# Antibody Fv substitutions against a Roseateles PEP-CTERM protein

The target is a PEP-CTERM sorting domain-containing protein from Roseateles.

Target sequence: MKFKTLSSLSSLFMLGWLAVLGPANASPITYEFSGVVASDTAERGWQQFTGSFSFDSVALDAIADPSTAAYAHAGAPWGMSVSFDGGPALLLDSSFNMLVSNDLQGADQWGALAQNGSGSEVFSLSLIDVSASVFDSDALPLGGLTLGNFSFNSFRYESADAELQGQLGSLYCVAGCEAQPPVPVPEPGSLALVAAGLVAMLLRRQGSGR

Starting Fv, numbered sequentially along each chain (H: heavy, L: light; target residues carry no prefix): VH: EVQLVESGGGLIQPGGSLRLSCAASGLDIGDYNISWVRQAPGKGLEWVSVINWVGYTNYADSVKGRFTISRDNSKNTLYLQMNSLRAEDTAVYYCARASTLNGSWGQGTLVTVSS VL: DIQMTQSPSSLSASVGDRVTITCQASQDNLFEFNWYQQKPGKAPKLLIYDAFHLQTGVPSRFSGSGSGTDFTFTISSLQPEDIATYYCQQKNFFTLTFGQGTRLEIK

In silico complex, binder last:
């Protein structure tokens, strides 16, 4: 008898309204990373790298595979920036693709592939947990990536005449990750000593009593 | 210079086994994703298997359960153990570095599965 | 499992013609797409990486385009030395897949 109340139509209209507004409010998720070069076929002499990447917290999975998801990004504000040995930043923001695999042949995997506008330079990151305990789905890891939870990590840089490989030493979410417990603030002095190239790291400087 | 050299091919009867080797020089195979790719006579390229830099492996559906990819980093050598061979496994088998910009391929080794 | 479908499977054209080969992936994904040339008795040779970038030493008459699931390889003005079979390839960190190939002949 209550069919004529039409409250269902109002609910559908409100749901349509909410759907239009919801995804537009998500902020970028940004990580900063650093690491070391272990192999350098072009003998460029690079020893270390620092960088950042940003991805969309509401990016859609482009793959119908239940164990692997791909998340595509093109152009600002997404992408990756990398500097070797404090040199000029390589802007790899033309294409930034992220893969997440949950329990694929017994492992959890996260990978990112970034390219510049000409496609002449490719930078990739790979994280693998052979215990398959880091992820419970192939969804975006909105709760954050913790480098120490992975069995292995690697970077690769490629150009037409160079191939570099090595490992990450750090990976931190600096913006947009889901709520985390507040970081304990140690003694005021412990925030002081951070590499100059990482502004967020500088803001958390650990002014340790030397 | 990077070189990949395949060996171990030959004539085998259906149901038999062979092990292929891919000897590498000019790179450390443990640092790369390396694939086996095959090509039946007069046919196209077919991916068979890959081993990634951590030693994690994947296979084409047509060979799952019969073929095993492995490597020995101390010998800088990739292997493909092929069991329960079938006539449709007859092909030239290549090892190939799965690099985005700097791919390297071996010359191939022929496997013939025939009665 | 990912399927890569090339069209046409074979093709005959005259020197100077524009040649177009297409490749369609079964899944809408973001993997690298490459194009390979294989001449008889030789290992495959990379021509185009990441859909549209020419490998060093590859003539400018070769080009690629596309995104998503649909990719195109073009020879702007066919030359006699372009007789070969052409393959598209998709790869990621975990898998690698080829199209069935397109055999190109010169009239």
């Amino acid at each position: 008898m209550k069919f004529k109340t039409l409250s269902s139509l109002s609910s559908l209209f409100m749901l349509g309204w909410l759907a239009v507004l919801g995804p537009a409010n998500a902020s970028p998720i940004t990580y900063e990373f650093s690491g070391v070069v272990a192999s350098d076929t072009a003998e460029r002499g690079w020893q270390q790298f620092t960088g950042s990447f940003s991805f969309d917290s509401v990016a859609l999975d482009a793959i119908a595979d239940p164990s692997t998801a791909a998340y595509a990004h093109a152009g600002a504000p997404w992408g990756m920036s990398v500097s070797f040995d404090g040199g000029p930043a390589l802007l790899l923001d033309s294409s930034f693709n992220m893969l997440v695999s949950n329990d694929l042949q017994g492992a959890d995997q996260w990978g990112a592939l970034a390219q510049n506008g000409s496609g002449s330079e490719v930078f990739s990151l790979s994280l693998i947990d052979v215990s398959a305990s880091v992820f419970d789905s192939d969804a975006l890891p909105l709760g954050g990536l913790t480098l120490g939870n992975f069995s292995f990590n690697s970077f690769r840089y490629e150009s037409a005449d160079a191939e570099l490989q090595g490992q990450l030493g750090s990976l931190y979410c600096v913006a947009g990750c889901e709520a985390q417990p507040p970081v304990p603030v140690p003694e005021p002095g412990s925030l002081a000593l951070v590499a100059a190239g990482l502004v967020a790291m500088l803001l958390r400087r650990q002014g340790s009593g030397r | 210079e990077v070189q990949l050299v395949e060996s171990g091919g030959g004539l085998i009867q259906p149901g038999g086994s062979l092990r292929l080797s891919c000897a590498a020089s000019g790179l450390d195979i443990g640092d790369y994703n390396i694939s086996w790719v095959r090509q039946a006579p007069g046919k196209g390229l077919e991916w068979v298997s890959v081993i990634n830099w951590v030693g994690y492996t994947n296979y084409a559906d047509s060979v799952k359960g019969r073929f095993t990819i492995s490597r020995d980093n101390s010998k800088n050598t990739l292997y493909l153990q092929m069991n329960s061979l079938r006539a449709e496994d007859t092909a030239v088998y290549y090892c190939a570095r799965a690099s985005t910009l700097n791919g390297s391929w071996g010359q191939g080794t022929l496997v013939t599965v025939s009665s | 499992d990912i399927q890569m479908t090339q069209s046409p499977s074979s093709l005959s054209a005259s020197v100077g013609d524009r040649v177009t080969i297409t490749c369609q992936a079964s899944q809408d994904n973001l993997f690298e797409f490459n194009w390979y040339q294989q001449k008889p008795g030789k290992a495959p040779k990379l021509l185009i990486y990441d859909a549209f970038h020419l490998q060093t030493g590859v003539p400018s008459r070769f080009s690629g385009s596309g995104s998503g699931t649909d990719f195109t390889f073009t020879i702007s003005s066919l030359q006699p030395e372009d007789i070969a079979t052409y393959y598209c390839q998709q790869k990621n960190f975990f898998t690698l897949t080829f199209g069935q190939g397109t055999r190109l002949e010169i009239k």

All structures and effects on binding are computed predictions, not measurements.

## CDR-H3 and the strand around E158

Round 1 substitutes L to M at position H:101, which would probably improve binding. The leucine in this CDR-H3 position packs against E158 and S159 and makes a backbone hydrogen bond to E158. Methionine keeps these contacts and also reaches S120, E121 and V122, plausibly because it is longer and more flexible. The variant becomes the running best.

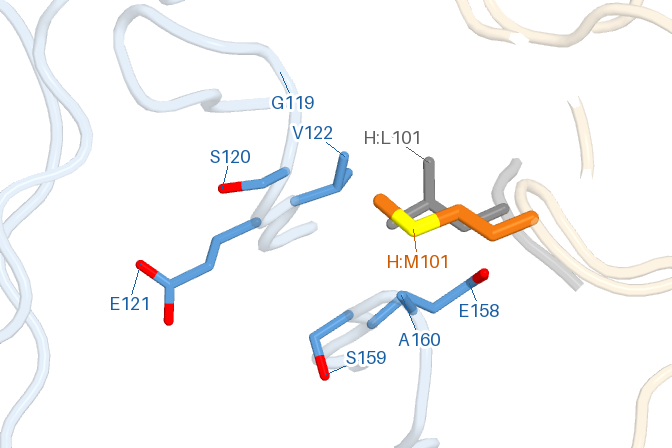
L to M at H:101 beside S120, E121, V122, E158 and S159, with the old side chain gray, the new one orange and target residues blue. Here and below, any dashes link polar atoms that lie close in one sampled model; the text counts only contacts that most of the models share.

Round 2 tests T to R at position H:100, and predicted affinity is similar to that of the running best. Arginine keeps the backbone hydrogen bond to E158 and packs on V122, but threonine's additional bond to E158 disappears, as does the backbone bond from H:M101. Gains and losses may cancel, and threonine stays.

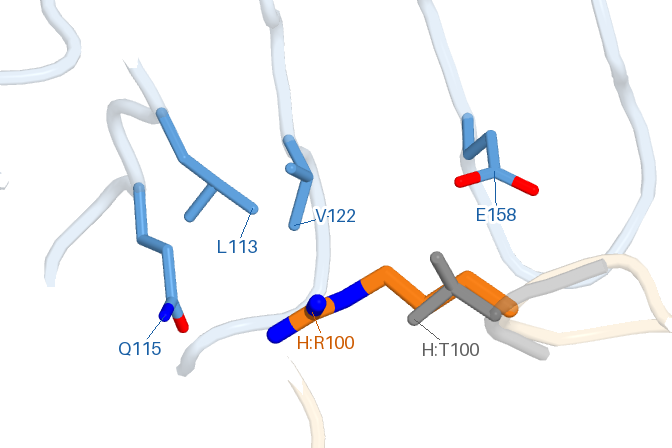
T to R at H:100, shown with V122 and E158.

## CDR-L1 and CDR-H2

Round 3, F to Y at position L:31, gives a worse predicted binder. Phenylalanine in CDR-L1 lies against L99 and L113, whereas tyrosine contacts only L99. The binder shifts, losing the backbone bond from L:L30 to N97 and the packing of L:H53 on G119 and L:F94 on L99. The added hydroxyl may sit poorly among leucines in this arrangement. The substitution is dropped.

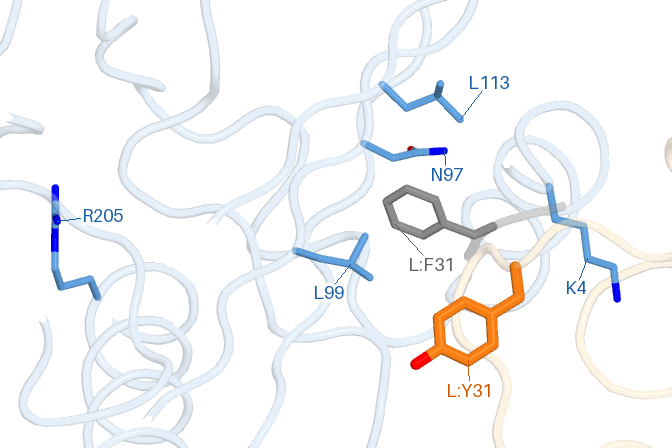
F to Y at L:31, shown with N97, L99 and L113.

In round 4, N to Q at position H:58 is affinity-neutral in the model. Asparagine in CDR-H2 hydrogen-bonds to Q105, while the longer glutamine only grazes Q105 and Q109. Elsewhere, L:Q27 gains a bond to the A64 backbone. The Q105 bond appears dispensable or compensated, and the running best is unchanged.

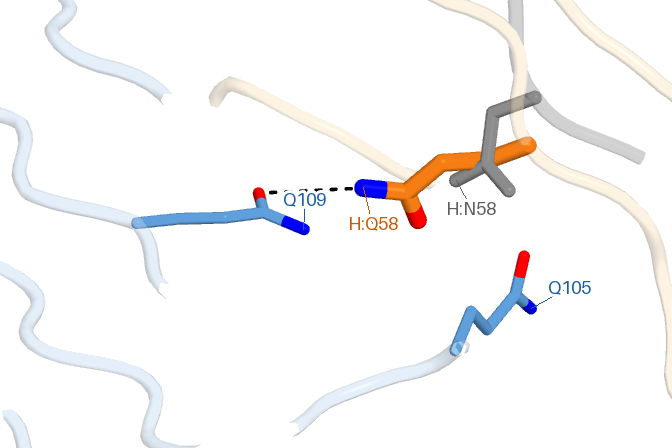
N to Q at H:58, shown with Q105 and Q109.

Round 5 combines L to F at position L:30, F to V at L:31 and E to S at L:32, which together would probably compromise binding. L:L30 packs on A62, A70, Y71, A72 and N97 and bonds to N97 through its backbone; phenylalanine merely brushes N97. Valine keeps L113 but loses L99, and serine gives up a marginal contact with L113. Reduced CDR-L1 packing is a likely cause, though no single substitution can be blamed. None is kept.

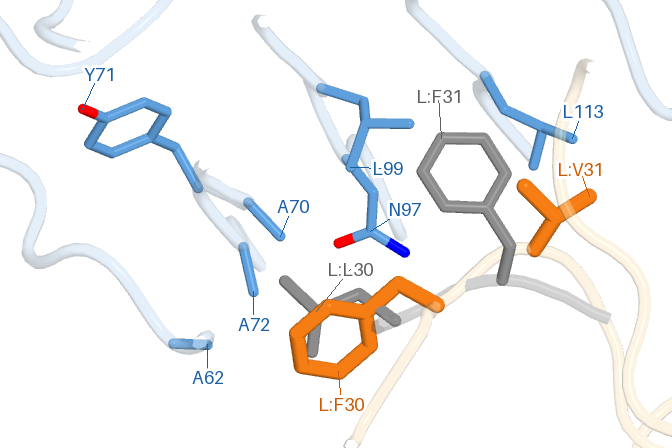
L to F at L:30 and F to V at L:31, shown with A62, A70, Y71, A72, N97, L99 and L113.

## The heavy-chain loops and L:31

Round 6 pairs N to R at position H:102 with F to T at L:52, and predicted affinity is higher. Asparagine makes only glancing contact with S159, A160 and E163. Arginine forms a salt bridge with E158, bonds to the S159 and A160 backbones and packs on E163, as suits a long cation on an acidic surface. Neither residue at L:52, in CDR-L2, makes steady contact. H:Y32 gains a bond to T41, while H:S99 loses one to E163 and L:L30 leaves Y71. Arginine is the likelier contributor, but is not tested alone. Both substitutions enter the running best.

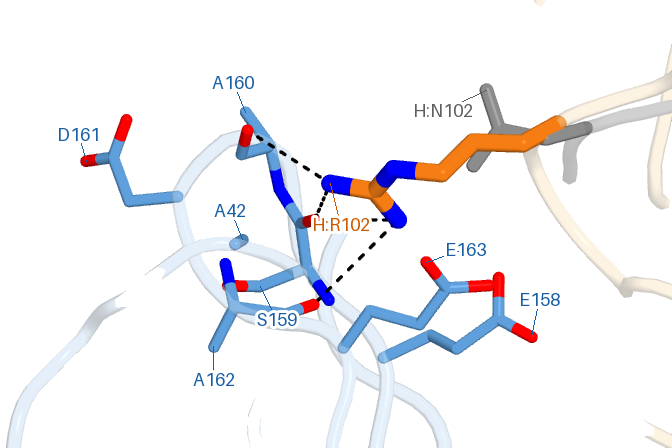
N to R at H:102, shown with E158, S159, A160 and E163.

Round 7, W to A at position H:53 with F to Y at L:31, yields a far worse predicted binder. The CDR-H2 tryptophan spreads over A38, S154, Q165, G166 and Q167 and hydrogen-bonds to Q165. Alanine, too small to cover that surface, contacts only Q165. At L:31, packing on N97, M98, L99 and L113 shrinks to L113. The binder repositions and forms some new contacts, but the bonds from H:D31 to Q165, H:Y32 to T41 and H:Y56 to Q109 break. The pair is discarded.

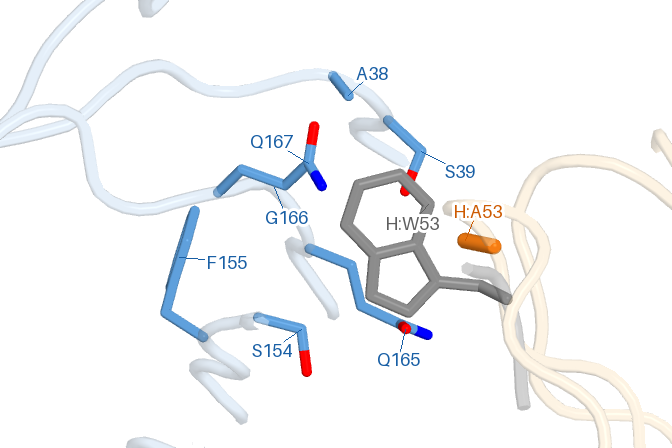
W to A at H:53, shown with A38, S154, Q165, G166 and Q167.

In round 8, F to Y at position L:31 alone is predicted to reduce affinity. Tyrosine retains only L99 from the phenylalanine's patch, and H:R102 loses its salt bridge with E158. The loss is smaller than in round 7, suggesting that removing the tryptophan adds its own cost there. Phenylalanine stays.

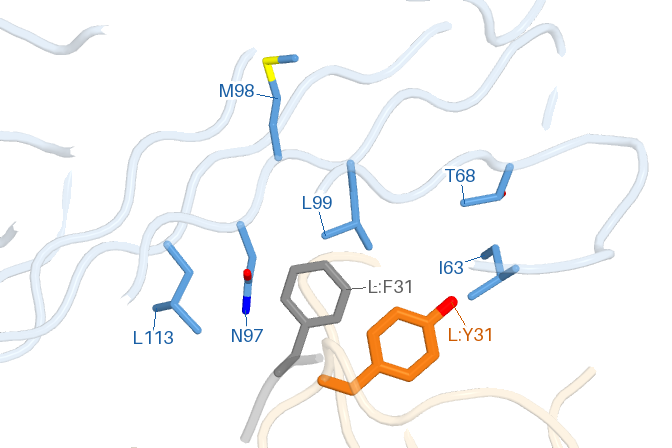
F to Y at L:31, shown with N97, M98, L99 and L113.

Round 9 returns to T to R at position H:100, now with H:R102 present, and binding would probably be about the same. Arginine trades threonine's bond to R156 for packing on V122, keeping the backbone bond to E158. H:D31 and H:Y32 gain bonds to S39 and E163, while H:S99 and H:R102 lose their links to E158 and L:D50 its bond to Q115. The backbone contact, common to both residues, may matter more than the side chain. The running best stands.

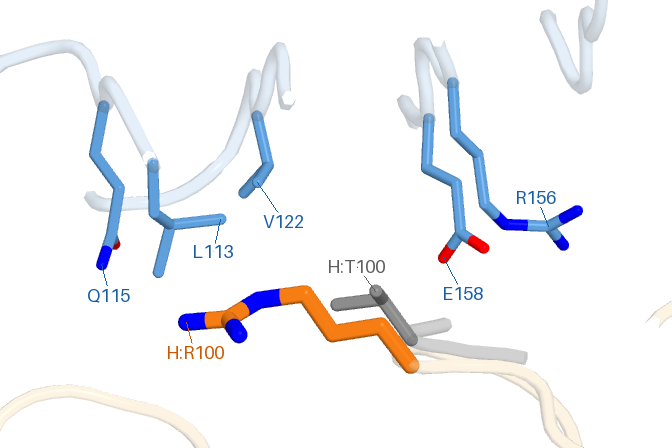
T to R at H:100, shown with V122, R156 and E158.

Round 10 tests N to D at position H:33, and predicted affinity exceeds that of the running best. Asparagine in CDR-H1 lightly touches R156 and Q165, and aspartate only R156; H:Y32 also loses its bond to T41. These contacts do not explain the gain, although a negative charge near R156 could be favorable without a salt bridge. Aspartate is carried forward.

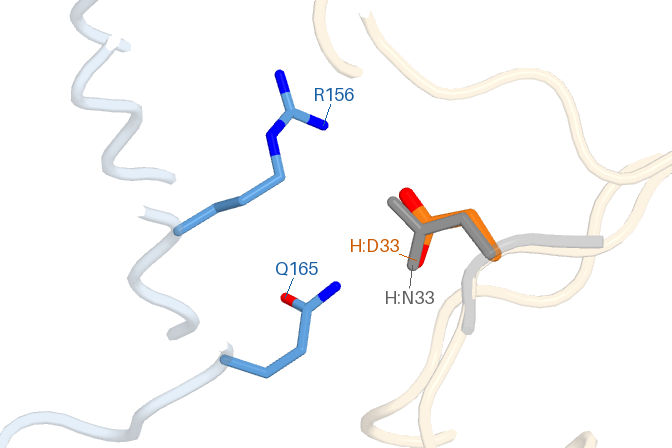
N to D at H:33, shown with R156 and Q165.

## CDR-H2 and the surrounding loops

Round 11, Y to N at position H:56, produces a much worse predicted binder. Tyrosine packs on the hydrophobic I128, V130 and F152 and hydrogen-bonds to Q109. The small, polar asparagine keeps I128 and F152 but reaches neither V130 nor Q109. H:V54 also leaves S154, though L:F93 gains S124. This patch seems to favor a large ring, and tyrosine is retained.

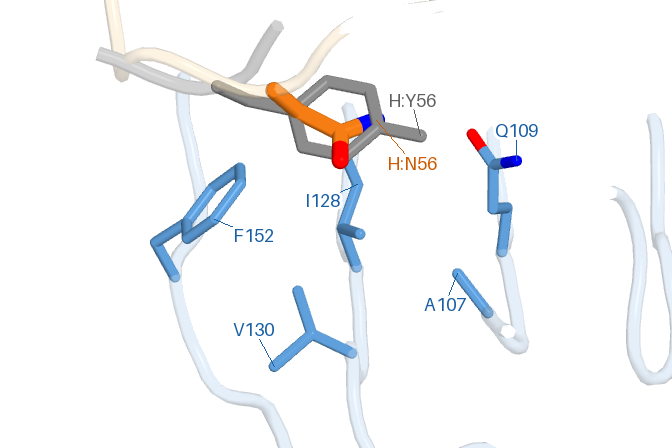
Y to N at H:56, shown with Q109, I128, V130 and F152.

In round 12, the combination of N to E at position H:52, A to L at H:98 and F to Y at L:31 is affinity-enhancing in the model. Like asparagine, glutamate grazes I128, and it also approaches R156. H:98 has no steady contact before or after, and L:31 loses all its packing. Elsewhere, H:D33 forms a salt bridge with R156, L:F93 gains S124 and L:F94 gains S101. H:V54 leaves S154, and the bonds from H:Y56 to Q109 and H:T100 to R156 are lost.

Better charge pairing around R156 may outweigh these losses, but the contributions cannot be separated. Since L:Y31 alone is unfavorable in rounds 3 and 8, it may simply be tolerated here. All three substitutions join the running best.

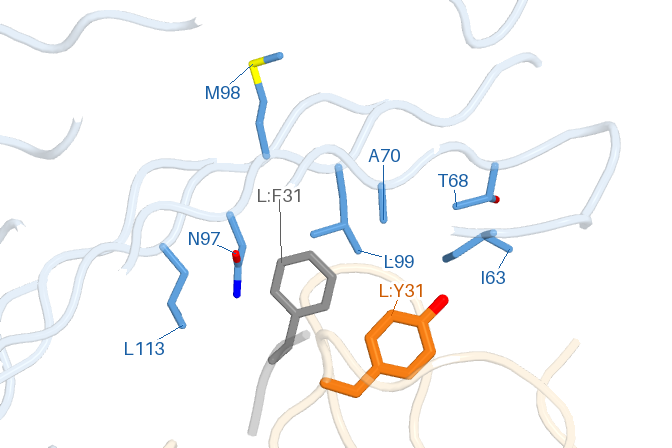
F to Y at L:31, shown with N97, M98, L99 and L113.

Round 13 substitutes D to N at position H:31, which would probably leave binding much as it is. Although the binder shifts, both CDR-H1 residues pack on S39 and bond to Q165 through the backbone, so the charge appears unimportant. Aspartate stays.

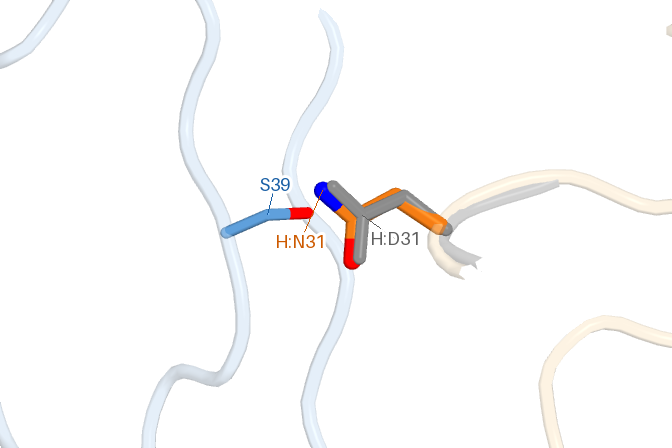
D to N at H:31, shown with S39.

Round 14 pairs W to A at position H:53 with S to G at H:99, and predicted affinity is far lower. The tryptophan's broad packing and hydrogen bond dwindle to a faint contact with Q165, and glycine lacks a hydroxyl to keep serine's bond to E158. L:F93 replaces L:N92 on L99 and leaves L113. The result agrees with round 7 on the likely importance of tryptophan, though glycine may share the cost. Neither substitution is kept.

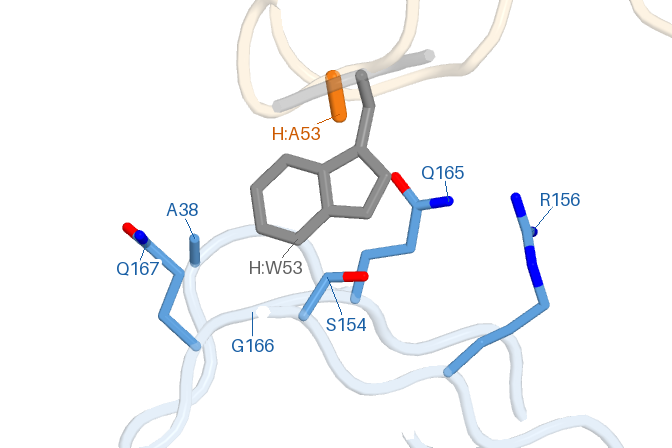
W to A at H:53, shown with A38, S154, Q165, G166 and Q167.

Round 15 combines Y to D at position H:56, N to V at H:58 and D to R at L:28, giving a worse predicted binder. Aspartate loses V130 and places a charge against I128 and F152. Valine cannot maintain the side-chain bond to Q105, and L:28 in CDR-L1 stays peripheral, skimming A62, I63 and now A72. H:Y32 gains contacts with T41 and H:T100 with V122. Round 11 points to the missing tyrosine as a likely cause, but it is not isolated here. The set is dropped.

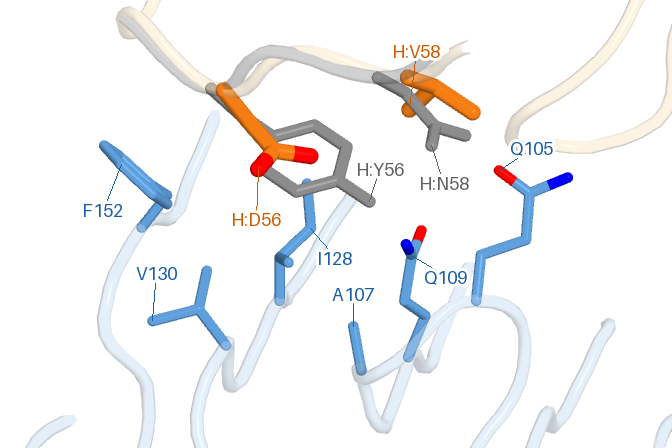
Y to D at H:56 and N to V at H:58, shown with Q105, I128, V130 and F152.

## The interface as a whole

The best design overall comes from round 12. It carries H:D33, H:E52, H:L98, H:M101, H:R102, L:Y31 and L:T52, has a confidently modelled interface, and is predicted to bind far better than the starting Fv.

Final sequence: VH: EVQLVESGGGLIQPGGSLRLSCAASGLDIGDYDISWVRQAPGKGLEWVSVIEWVGYTNYADSVKGRFTISRDNSKNTLYLQMNSLRAEDTAVYYCARLSTMRGSWGQGTLVTVSS VL: DIQMTQSPSSLSASVGDRVTITCQASQDNLYEFNWYQQKPGKAPKLLIYDATHLQTGVPSRFSGSGSGTDFTFTISSLQPEDIATYYCQQKNFFTLTFGQGTRLEIK

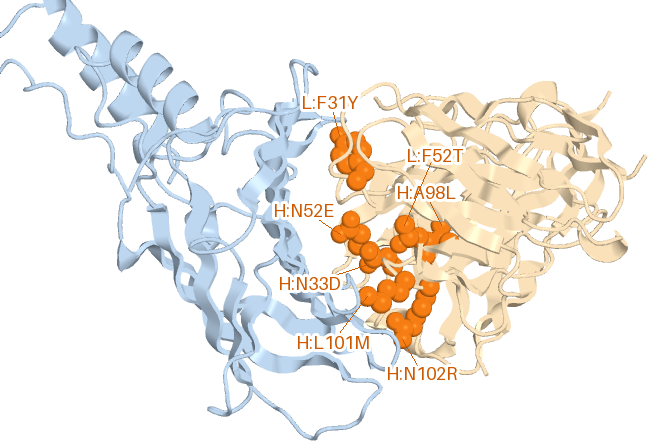
The final complex, with the target pale blue, the binder pale orange and side chains that differ from the start as orange spheres.

The predictions favor large aromatics in CDR-H2: tryptophan at H:53 over S154 and Q165 to Q167, and tyrosine at H:56 on I128, V130 and F152. They also favor complementary charges, with aspartate at H:33 facing R156 and arginines at H:97 and H:102 on the acidic patch of E158 and E163, although H:97 is never varied. A long, flexible nonpolar residue suits H:101, spanning S120 and E121 on one side and E158 and S159 on the other.

On the light chain, the model places L:L30 on A70, A72 and N97, and the unvaried L:F93 and L:F94 on the strand surface around L113 and L99. Positions H:31, H:58 and H:100 each accept the alternative tested alone, with little predicted effect. The predictions argue against small or charged replacements for the CDR-H2 aromatics, remodelling CDR-L1 at the expense of its packing, and introducing tyrosine at L:31 on its own.